Q: The target is a bacterial Hpt domain-containing protein: MLNDQQGTQIMAPIFSDFLDEPGMPKIINMFLDEIPKRIAALELFFNEDNKDEFCKMIHQLKGAGGGYGFPMITRMASGIEKKFRVPKKEWKHEVQKNLEDFISTLHRIHAGKDISEDT
The starting nanobody, numbered sequentially along the chain, is: QVQLQESGGGVVGPGGSLRLACAFSGRTSDIHVLAWFRQTPGEERDFVAAILLSDGRTSYGDFVEGRFTITRDNAKNTVNLQMNFLKPEDTADYYCAAFSFFDDDDRPRYWGQGTQVTVSS

Structure prediction before any mutation:
Amino acid sequence: MLNDQQGTQIMAPIFSDFLDEPGMPKIINMFLDEIPKRIAALELFFNEDNKDEFCKMIHQLKGAGGGYGFPMITRMASGIEKKFRVPKKEWKHEVQKNLEDFISTLHRIHAGKDISEDT
Amino acid sequence: QVQLQESGGGVVGPGGSLRLACAFSGRTSDIHVLAWFRQTPGEERDFVAAILLSDGRTSYGDFVEGRFTITRDNAKNTVNLQMNFLKPEDTADYYCAAFSFFDDDDRPRYWGQGTQVTVSS
Repeated sequence: MLNDQQGTQIMAPIFSDFLDEPGMPKIINMFLDEIPKRIAALELFFNEDNKDEFCKMIHQLKGAGGGYGFPMITRMASGIEKKFRVPKKEWKHEVQKNLEDFISTLHRIHAGKDISEDT
Repeated sequence: QVQLQESGGGVVGPGGSLRLACAFSGRTSDIHVLAWFRQTPGEERDFVAAILLSDGRTSYGDFVEGRFTITRDNAKNTVNLQMNFLKPEDTADYYCAAFSFFDDDDRPRYWGQGTQVTVSS
């Protein structure tokens, strides 16, 4: 487990760039509702040394970031993808810090869902 | 690289039904959400329905009130909008939209040309 991390620090929520567009809040919430499952999947694939499924999930998240108004998702996922060029035995060490930062960012994005639903 | 084509619009009386279809093709693995929007002249575009292609979850605009159902047909690469109990206020141009995984300024979203639904007495 990526488990001794400082994920409990209070971090400001991150909001989508597209919240003012008609209909986009509901569509963005569909994406945000997936976030906890995607975090759990990333952690599972990482812990089980399942690089292939990990890479697929990173690729999907990379594509989703811009479409839902979270360009930092795309940027961070791209950074992780660049580290997949290392030999298979070394991939977990190469991505671990980036993954920790990415998961922290995903939590901040999910936290924005609860606040934006009040309006 | 995603193409959307709507069909099924037309004229119907109040209380009637119509079924819209949106055929999508091209790089379909890049599509995350398919949605229907509607617009009347001089008004902002309204959200009608969306379906998440990964797991089939749906969302609807508040005005739908259970009257419309969005579904997908994986074999035909279509997304359908079944519209029941139609009201005159449902008269609008209906647009299919695709939300892709791509963060390209030119390609984050794809829109169809629209299909007119007219509900008249």

A: All structures and binding effects here come from computational prediction rather than laboratory measurement.

Q: Is A50L predicted to raise, lower or preserve binding?

A: Lower it sharply. The binder's Ala50, in CDR2, rests against target Met30. With leucine, no reliable pose emerges, suggesting too little room for a larger side chain.

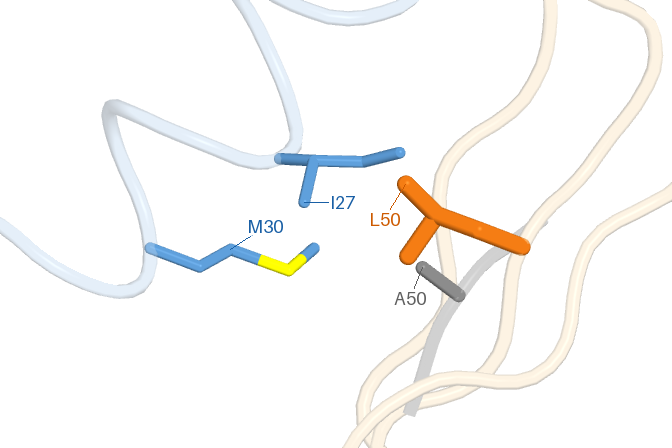
A50L beside target Ile27 and Met30, with the old side chain gray, the new one orange and target residues blue. These views use one predicted model apiece and draw its polar contacts as dashes; some don't hold up in repeat predictions, and the text doesn't count them.

Q: Is F99A predicted to be better, worse or a tie?

A: Much worse. Phe99 in CDR3 lies against target Met24 and Ile27, and the alanine variant has no dependable pose. Removing the ring probably empties a hydrophobic contact.

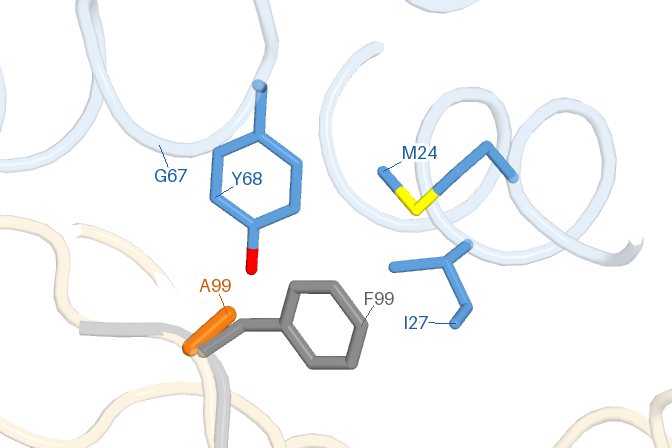
F99A, overlaid on the parent pose, near target Met24, Ile27 and Tyr68.

Q: Would V33W bind any differently from the parent sequence?

A: Yes, far more weakly, by prediction. Val33 in CDR1 grazes target Ile27 and Tyr68. Tryptophan reaches target Met24, but the binder shifts, apparently to accommodate its bulk. Binder Arg57 gains a salt bridge to target Glu34, while His32 and Leu52 lose contacts there.

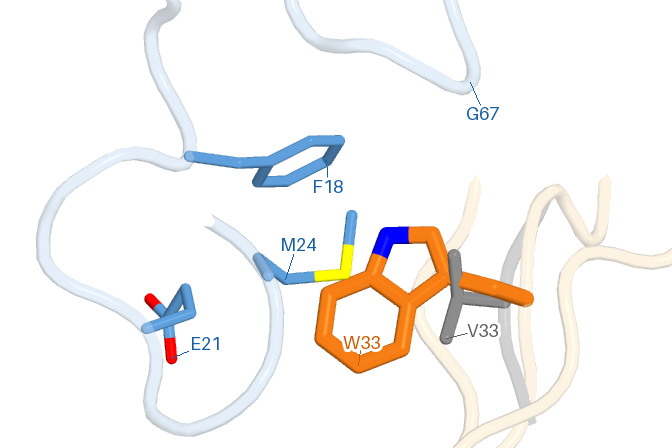
V33W, with the parent overlaid on the new pose, near target Phe18, Glu21 and Met24.

Q: What does F101D do to predicted binding?

A: It lowers it. Phe101 in CDR3 contacts target Ala64 and shares a backbone hydrogen bond with it. Aspartate instead meets target Gln60 and pairs with Arg38, which seemingly does not make up for the loss.

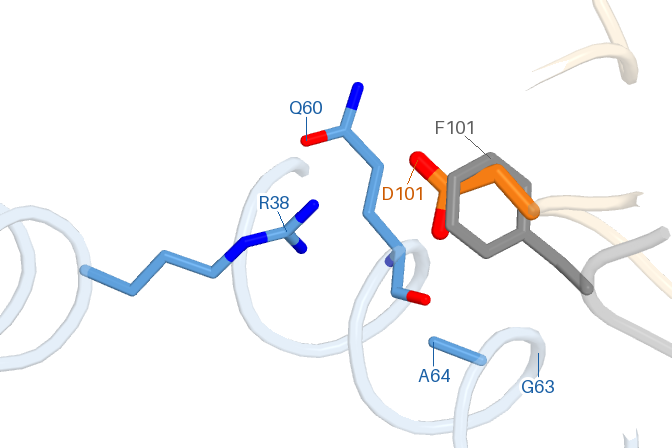
F101D near target Arg38, Gln60 and Ala64.

Q: How does S59G/F101Y/F102M/D103E rate?

A: Much worse in the prediction. Gly59 loosens from target Met30, Tyr101 moves from target Ala64 to Gly63, and Met102 has no steady partner. Glu103 forms a salt bridge with target Lys62, but binder His32 and Ser54 lose hydrogen bonds to target Glu34. No single mutation can be blamed.

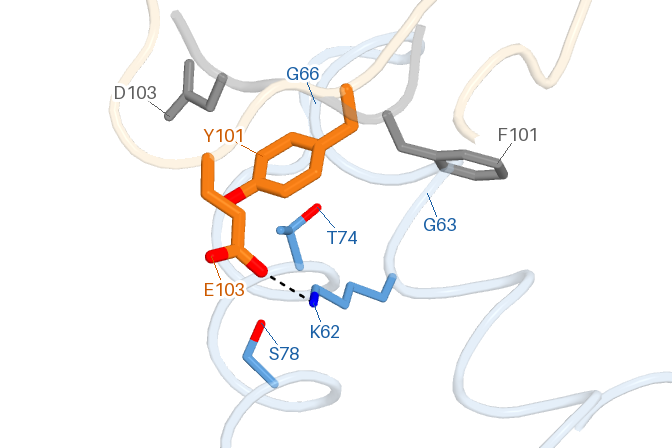
F101Y and D103E, with the parent overlaid on the new pose, near target Lys62, Gly63 and Gly66.

Q: Would S100T change binding?

A: Yes, it is predicted to bind far more strongly, and becomes the parent sequence. Either side chain at this CDR3 position only brushes the target around Gly63. Binder Asp103 gains a salt bridge to target Lys62 and binder His32 settles against target Glu34, though Phe101 loses its backbone hydrogen bond. Branched threonine may act indirectly by shaping the loop.

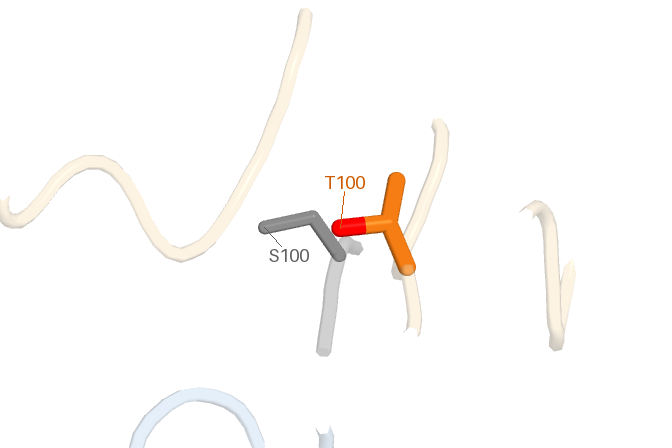
S100T, with no target residue close enough to draw.

Q: Does F101E raise, lower or preserve predicted binding?

A: It preserves it, so the parent stays. Glutamate keeps phenylalanine's contacts with target Gln60 and Ala64 and pairs with Arg38, but sits near the target's negative Glu34. Attraction and repulsion may cancel.

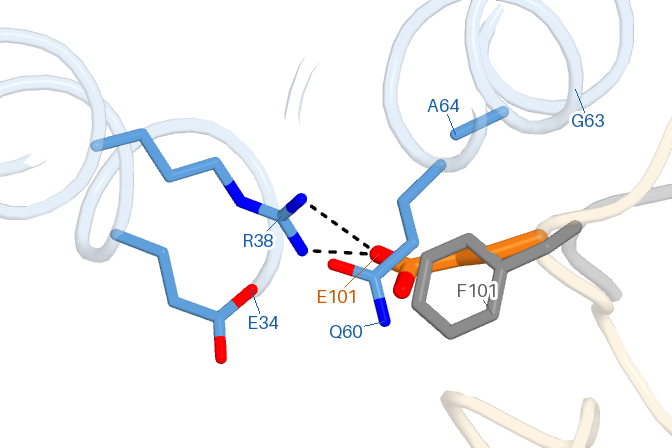
F101E near target Glu34, Arg38, Gln60 and Ala64.

Q: Better, worse or tied for R57V/T100R/F102K/R109N?

A: Predicted to be much worse, with no trustworthy pose. It removes the salt bridges from Arg57 to target Asp33 and from Arg109 to target Glu21, and adds positive charges at 100 and 102 near target Gly63. These effects cannot be separated.

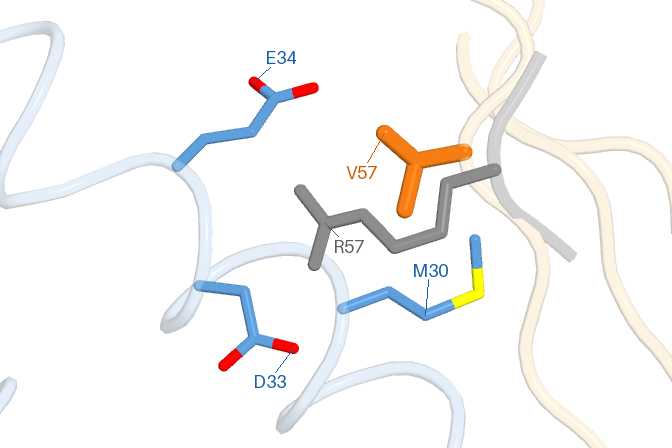
R57V near target Met30, Asp33 and Glu34.

Q: Would F101K bind differently?

A: Yes, far more weakly in the model, which settles on no pose. Phenylalanine's contacts are target Gln60 and Ala64, and both acidic replacements reach the nearby Arg38, so lysine may be repelled by that arginine.

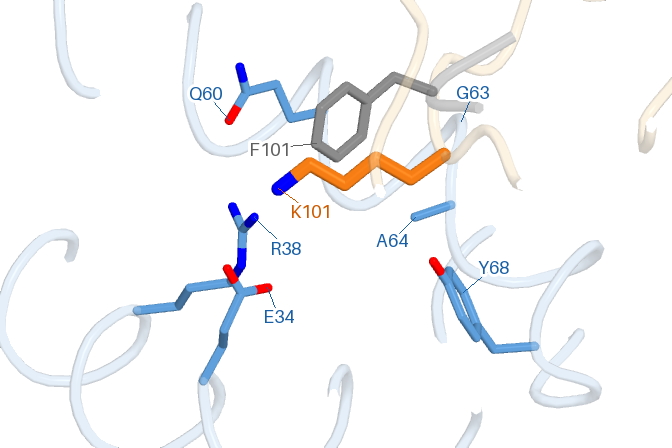
F101K, overlaid on the parent pose, near target Arg38, Gln60 and Ala64.

Q: Which way does S59W/F101N/D103H/R109T move predicted binding?

A: Steeply down, leaving no reliable pose. It puts a large ring beside target Lys26 and Met30, removes the ring against Gln60 and Ala64, and gives up the charges paired with Lys62 and Glu21. Any of these could contribute.

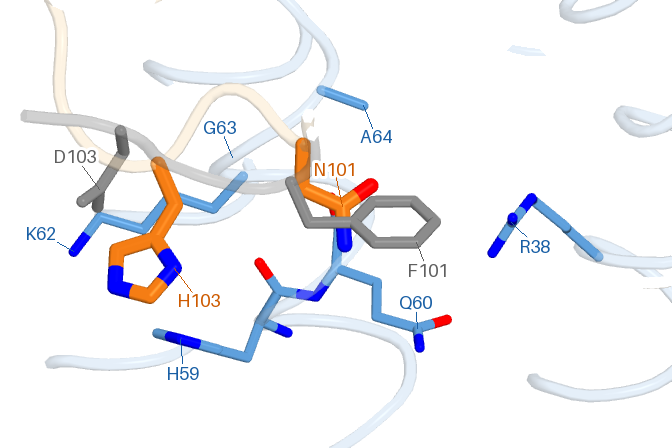
F101N and D103H, overlaid on the parent pose, near target Gln60, Lys62 and Ala64.

Q: What is the verdict on H32R?

A: Much worse, as computed. His32 in CDR1 nestles against target Phe31, Glu34 and Tyr68, hydrogen bonding to the last two. Arginine loses all this and approaches the target's positive Arg38. The site appears to suit a compact polar ring.

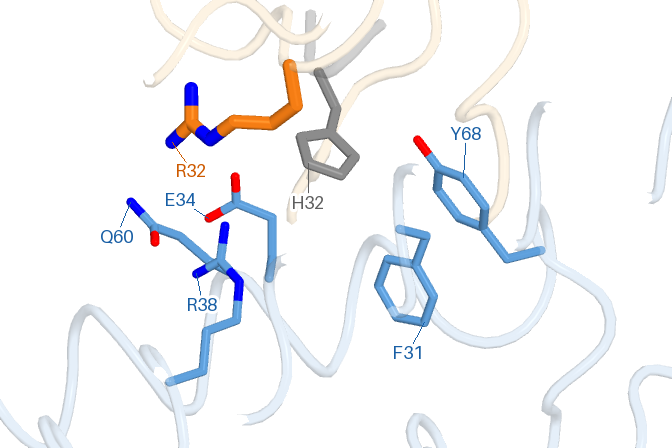
H32R near target Phe31, Glu34, Arg38 and Tyr68.

Q: Would V33A/R57S/D103G/R107E make a difference?

A: Yes, predicted binding is far weaker. Ser57 and Gly103 forfeit salt bridges to target Asp33 and Lys62, while Ala33 and Glu107, like their predecessors, make little or no contact. Framework residues Phe37 and Phe47 also leave target Ile27. The cause is not isolated.

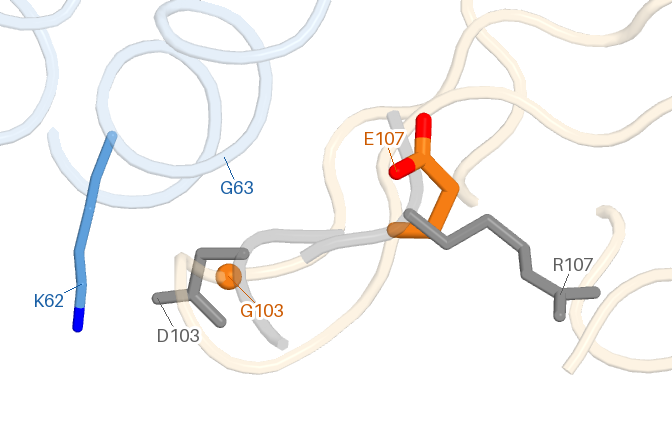
D103G and R107E, with target Lys62 and Gly63.

Q: Does A35W raise, lower or preserve binding?

A: The model lowers it greatly. The binder's Ala35 skims target Ile27, whereas tryptophan finds no stable partner, and contacts with target Asp33, Glu34 and Lys62 are lost elsewhere. Its bulk probably disturbs how the binder sits.

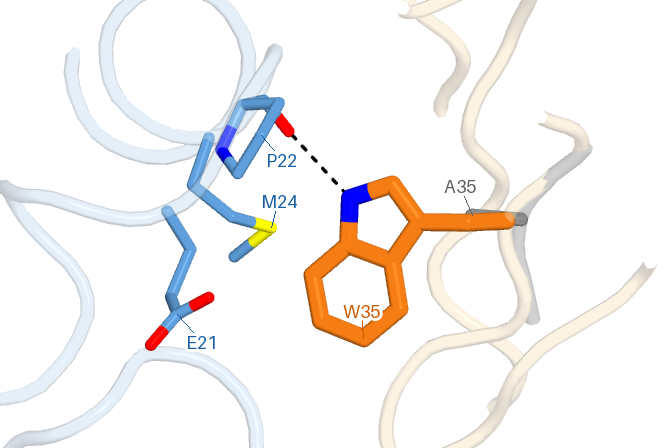
A35W, with the parent overlaid on the new pose, near target Glu21, Pro22 and Met24.

Q: Is L52R better, worse or a tie?

A: Better by prediction, and it joins S100T in the parent sequence. Leu52 in CDR2 simply leans on target Glu34. Arginine keeps that contact, adds a salt bridge and hydrogen bonds to the backbone of target Met30. Matching the acid's charge likely outweighs the loss of binder Ser54's hydrogen bond to it.

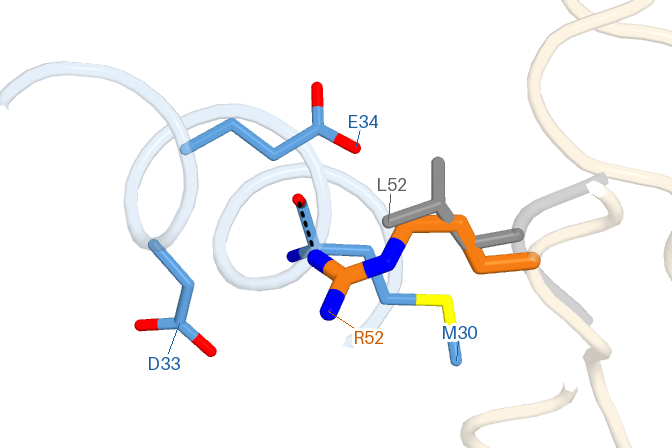
L52R near target Met30, Asp33 and Glu34.

Q: Would S59R/F102M/D103S/R109G bind any differently?

A: No, predicted binding is essentially unchanged, and the parent stays. Arg59 pairs with target Asp33 and Asp118, while binder Arg57 loses its bridge. Gly109 gives up target Phe18, Glu21 and Met24, Ser103 moves from target Lys62 to Gly63, and Met102 remains peripheral. Gains and losses may balance.

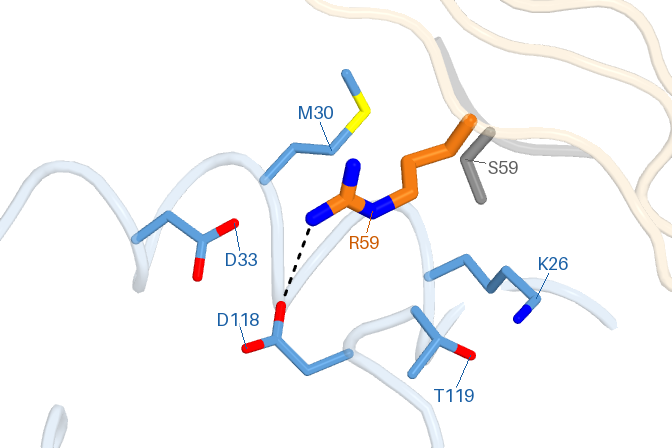
S59R near target Met30, Asp33 and Asp118.

Q: What does R57Q do to predicted binding?

A: It preserves it, and the parent is unchanged. Glutamine loses the salt bridge to target Asp33 and only grazes the surface, so that pair seems dispensable in this background.

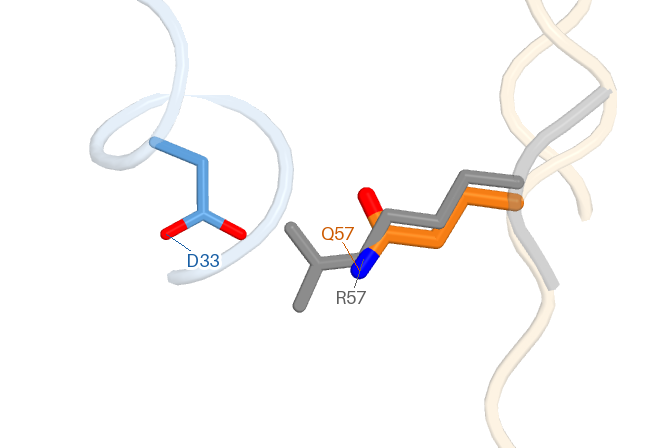
R57Q beside target Asp33.

Q: How does R57Q/F101L/F102Q/P108G rate?

A: Better in the prediction, and all four mutations carry forward. Leu101 trades target Arg38, Gln60 and Ala64 for Phe31, Gly63 and Tyr68, a plausible home for a hydrophobic side chain. Gln102, replacing a barely engaged ring, contacts target His59 and Gln60, with a backbone hydrogen bond to the latter. Gln57 and Gly108 touch only lightly. Since R57Q alone ties, the CDR3 mutations probably matter, though none is isolated.

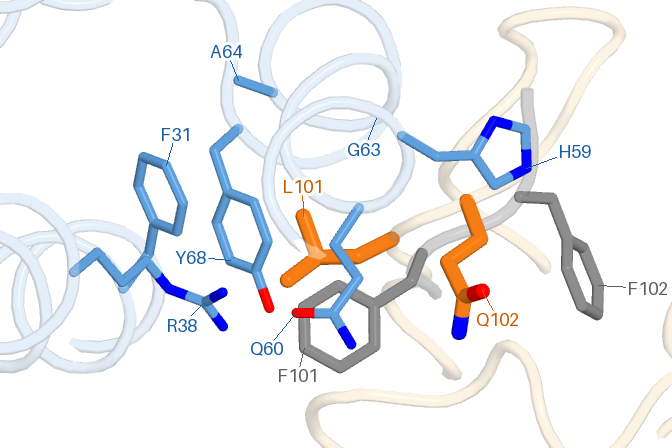
F101L and F102Q near target Phe31, His59, Gln60 and Tyr68.

Q: Would I51V/R52F/S54T/D106N alter binding?

A: Yes, it is predicted to be far weaker. Phe52 still touches target Met30 and Glu34 but lacks arginine's salt bridge and hydrogen bond. Asn106 loses a hydrogen bond to the backbone of target Gly66, Val51 drifts out of contact, and Thr54 still bonds to target Glu34. The polar losses are plausible causes, without proof for any one.

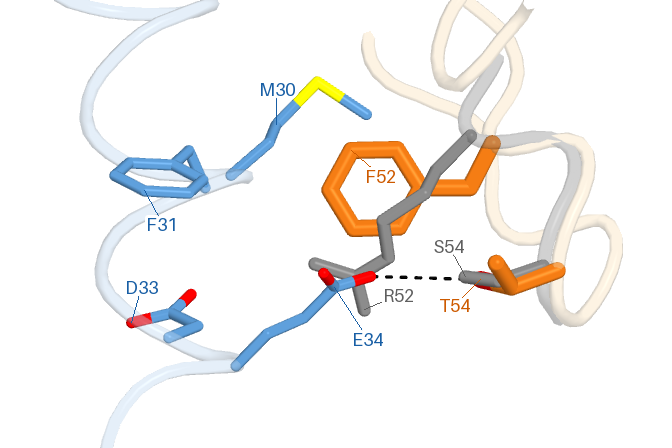
R52F and S54T near target Met30, Asp33 and Glu34.

Q: Does F99D raise, lower or preserve predicted binding?

A: It lowers it. Aspartate keeps target Tyr68 but loses Met24 and Ile27. As with alanine, this hydrophobic patch appears to miss the ring.

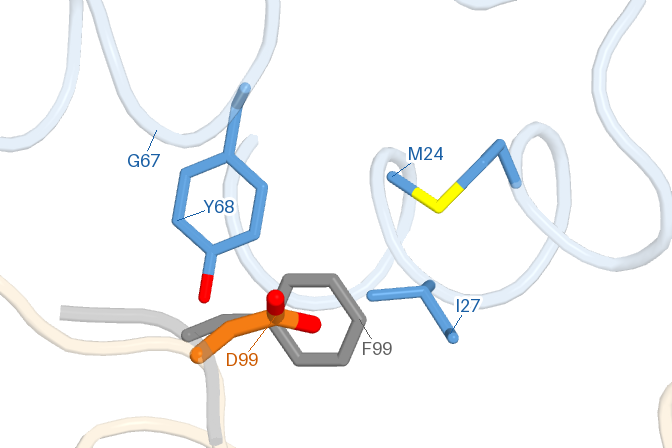
F99D near target Met24, Ile27 and Tyr68.

Q: Which design is best overall?

A: The one with L52R/R57Q/S100T/F101L/F102Q/P108G, predicted to bind far better than the start, with a confidently modelled interface: QVQLQESGGGVVGPGGSLRLACAFSGRTSDIHVLAWFRQTPGEERDFVAAIRLSDGQTSYGDFVEGRFTITRDNAKNTVNLQMNFLKPEDTADYYCAAFTLQDDDDRGRYWGQGTQVTVSS

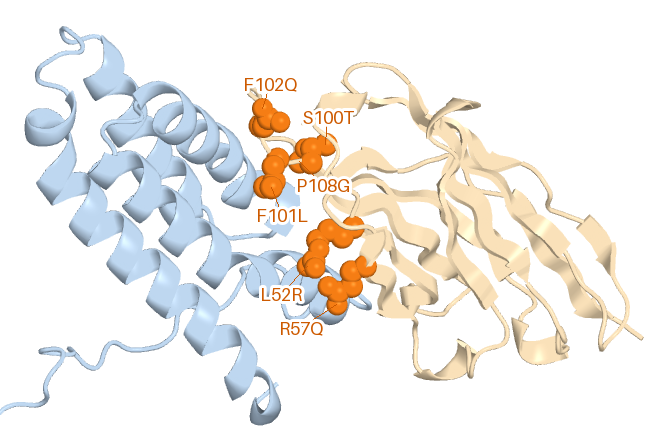
The final complex, with the target pale blue, the binder pale orange and side chains that differ from the start as orange spheres.

Q: What does this target want from a binder?

A: The predictions favor hydrophobic cover for the target's helical face around Met24, Ile27, Phe31 and Tyr68, supplied by binder Phe37, Phe47, Phe99 and Leu101. At target Glu34, they favor a compact hydrogen-bonding ring at binder position 32 and arginine at 52. Threonine at 100 helps, perhaps through loop shape. Binder Asp62 and Arg109 pair with target Lys26 and Glu21, and Gln102 and Asp106 bond to the target's backbone, though none is tested alone.

The predictions disfavor bulky residues at binder positions 33, 35 and 50, losing the ring at 99, and positive charges at 32 or 101, near target Arg38. An added salt bridge is not enough when it costs close packing.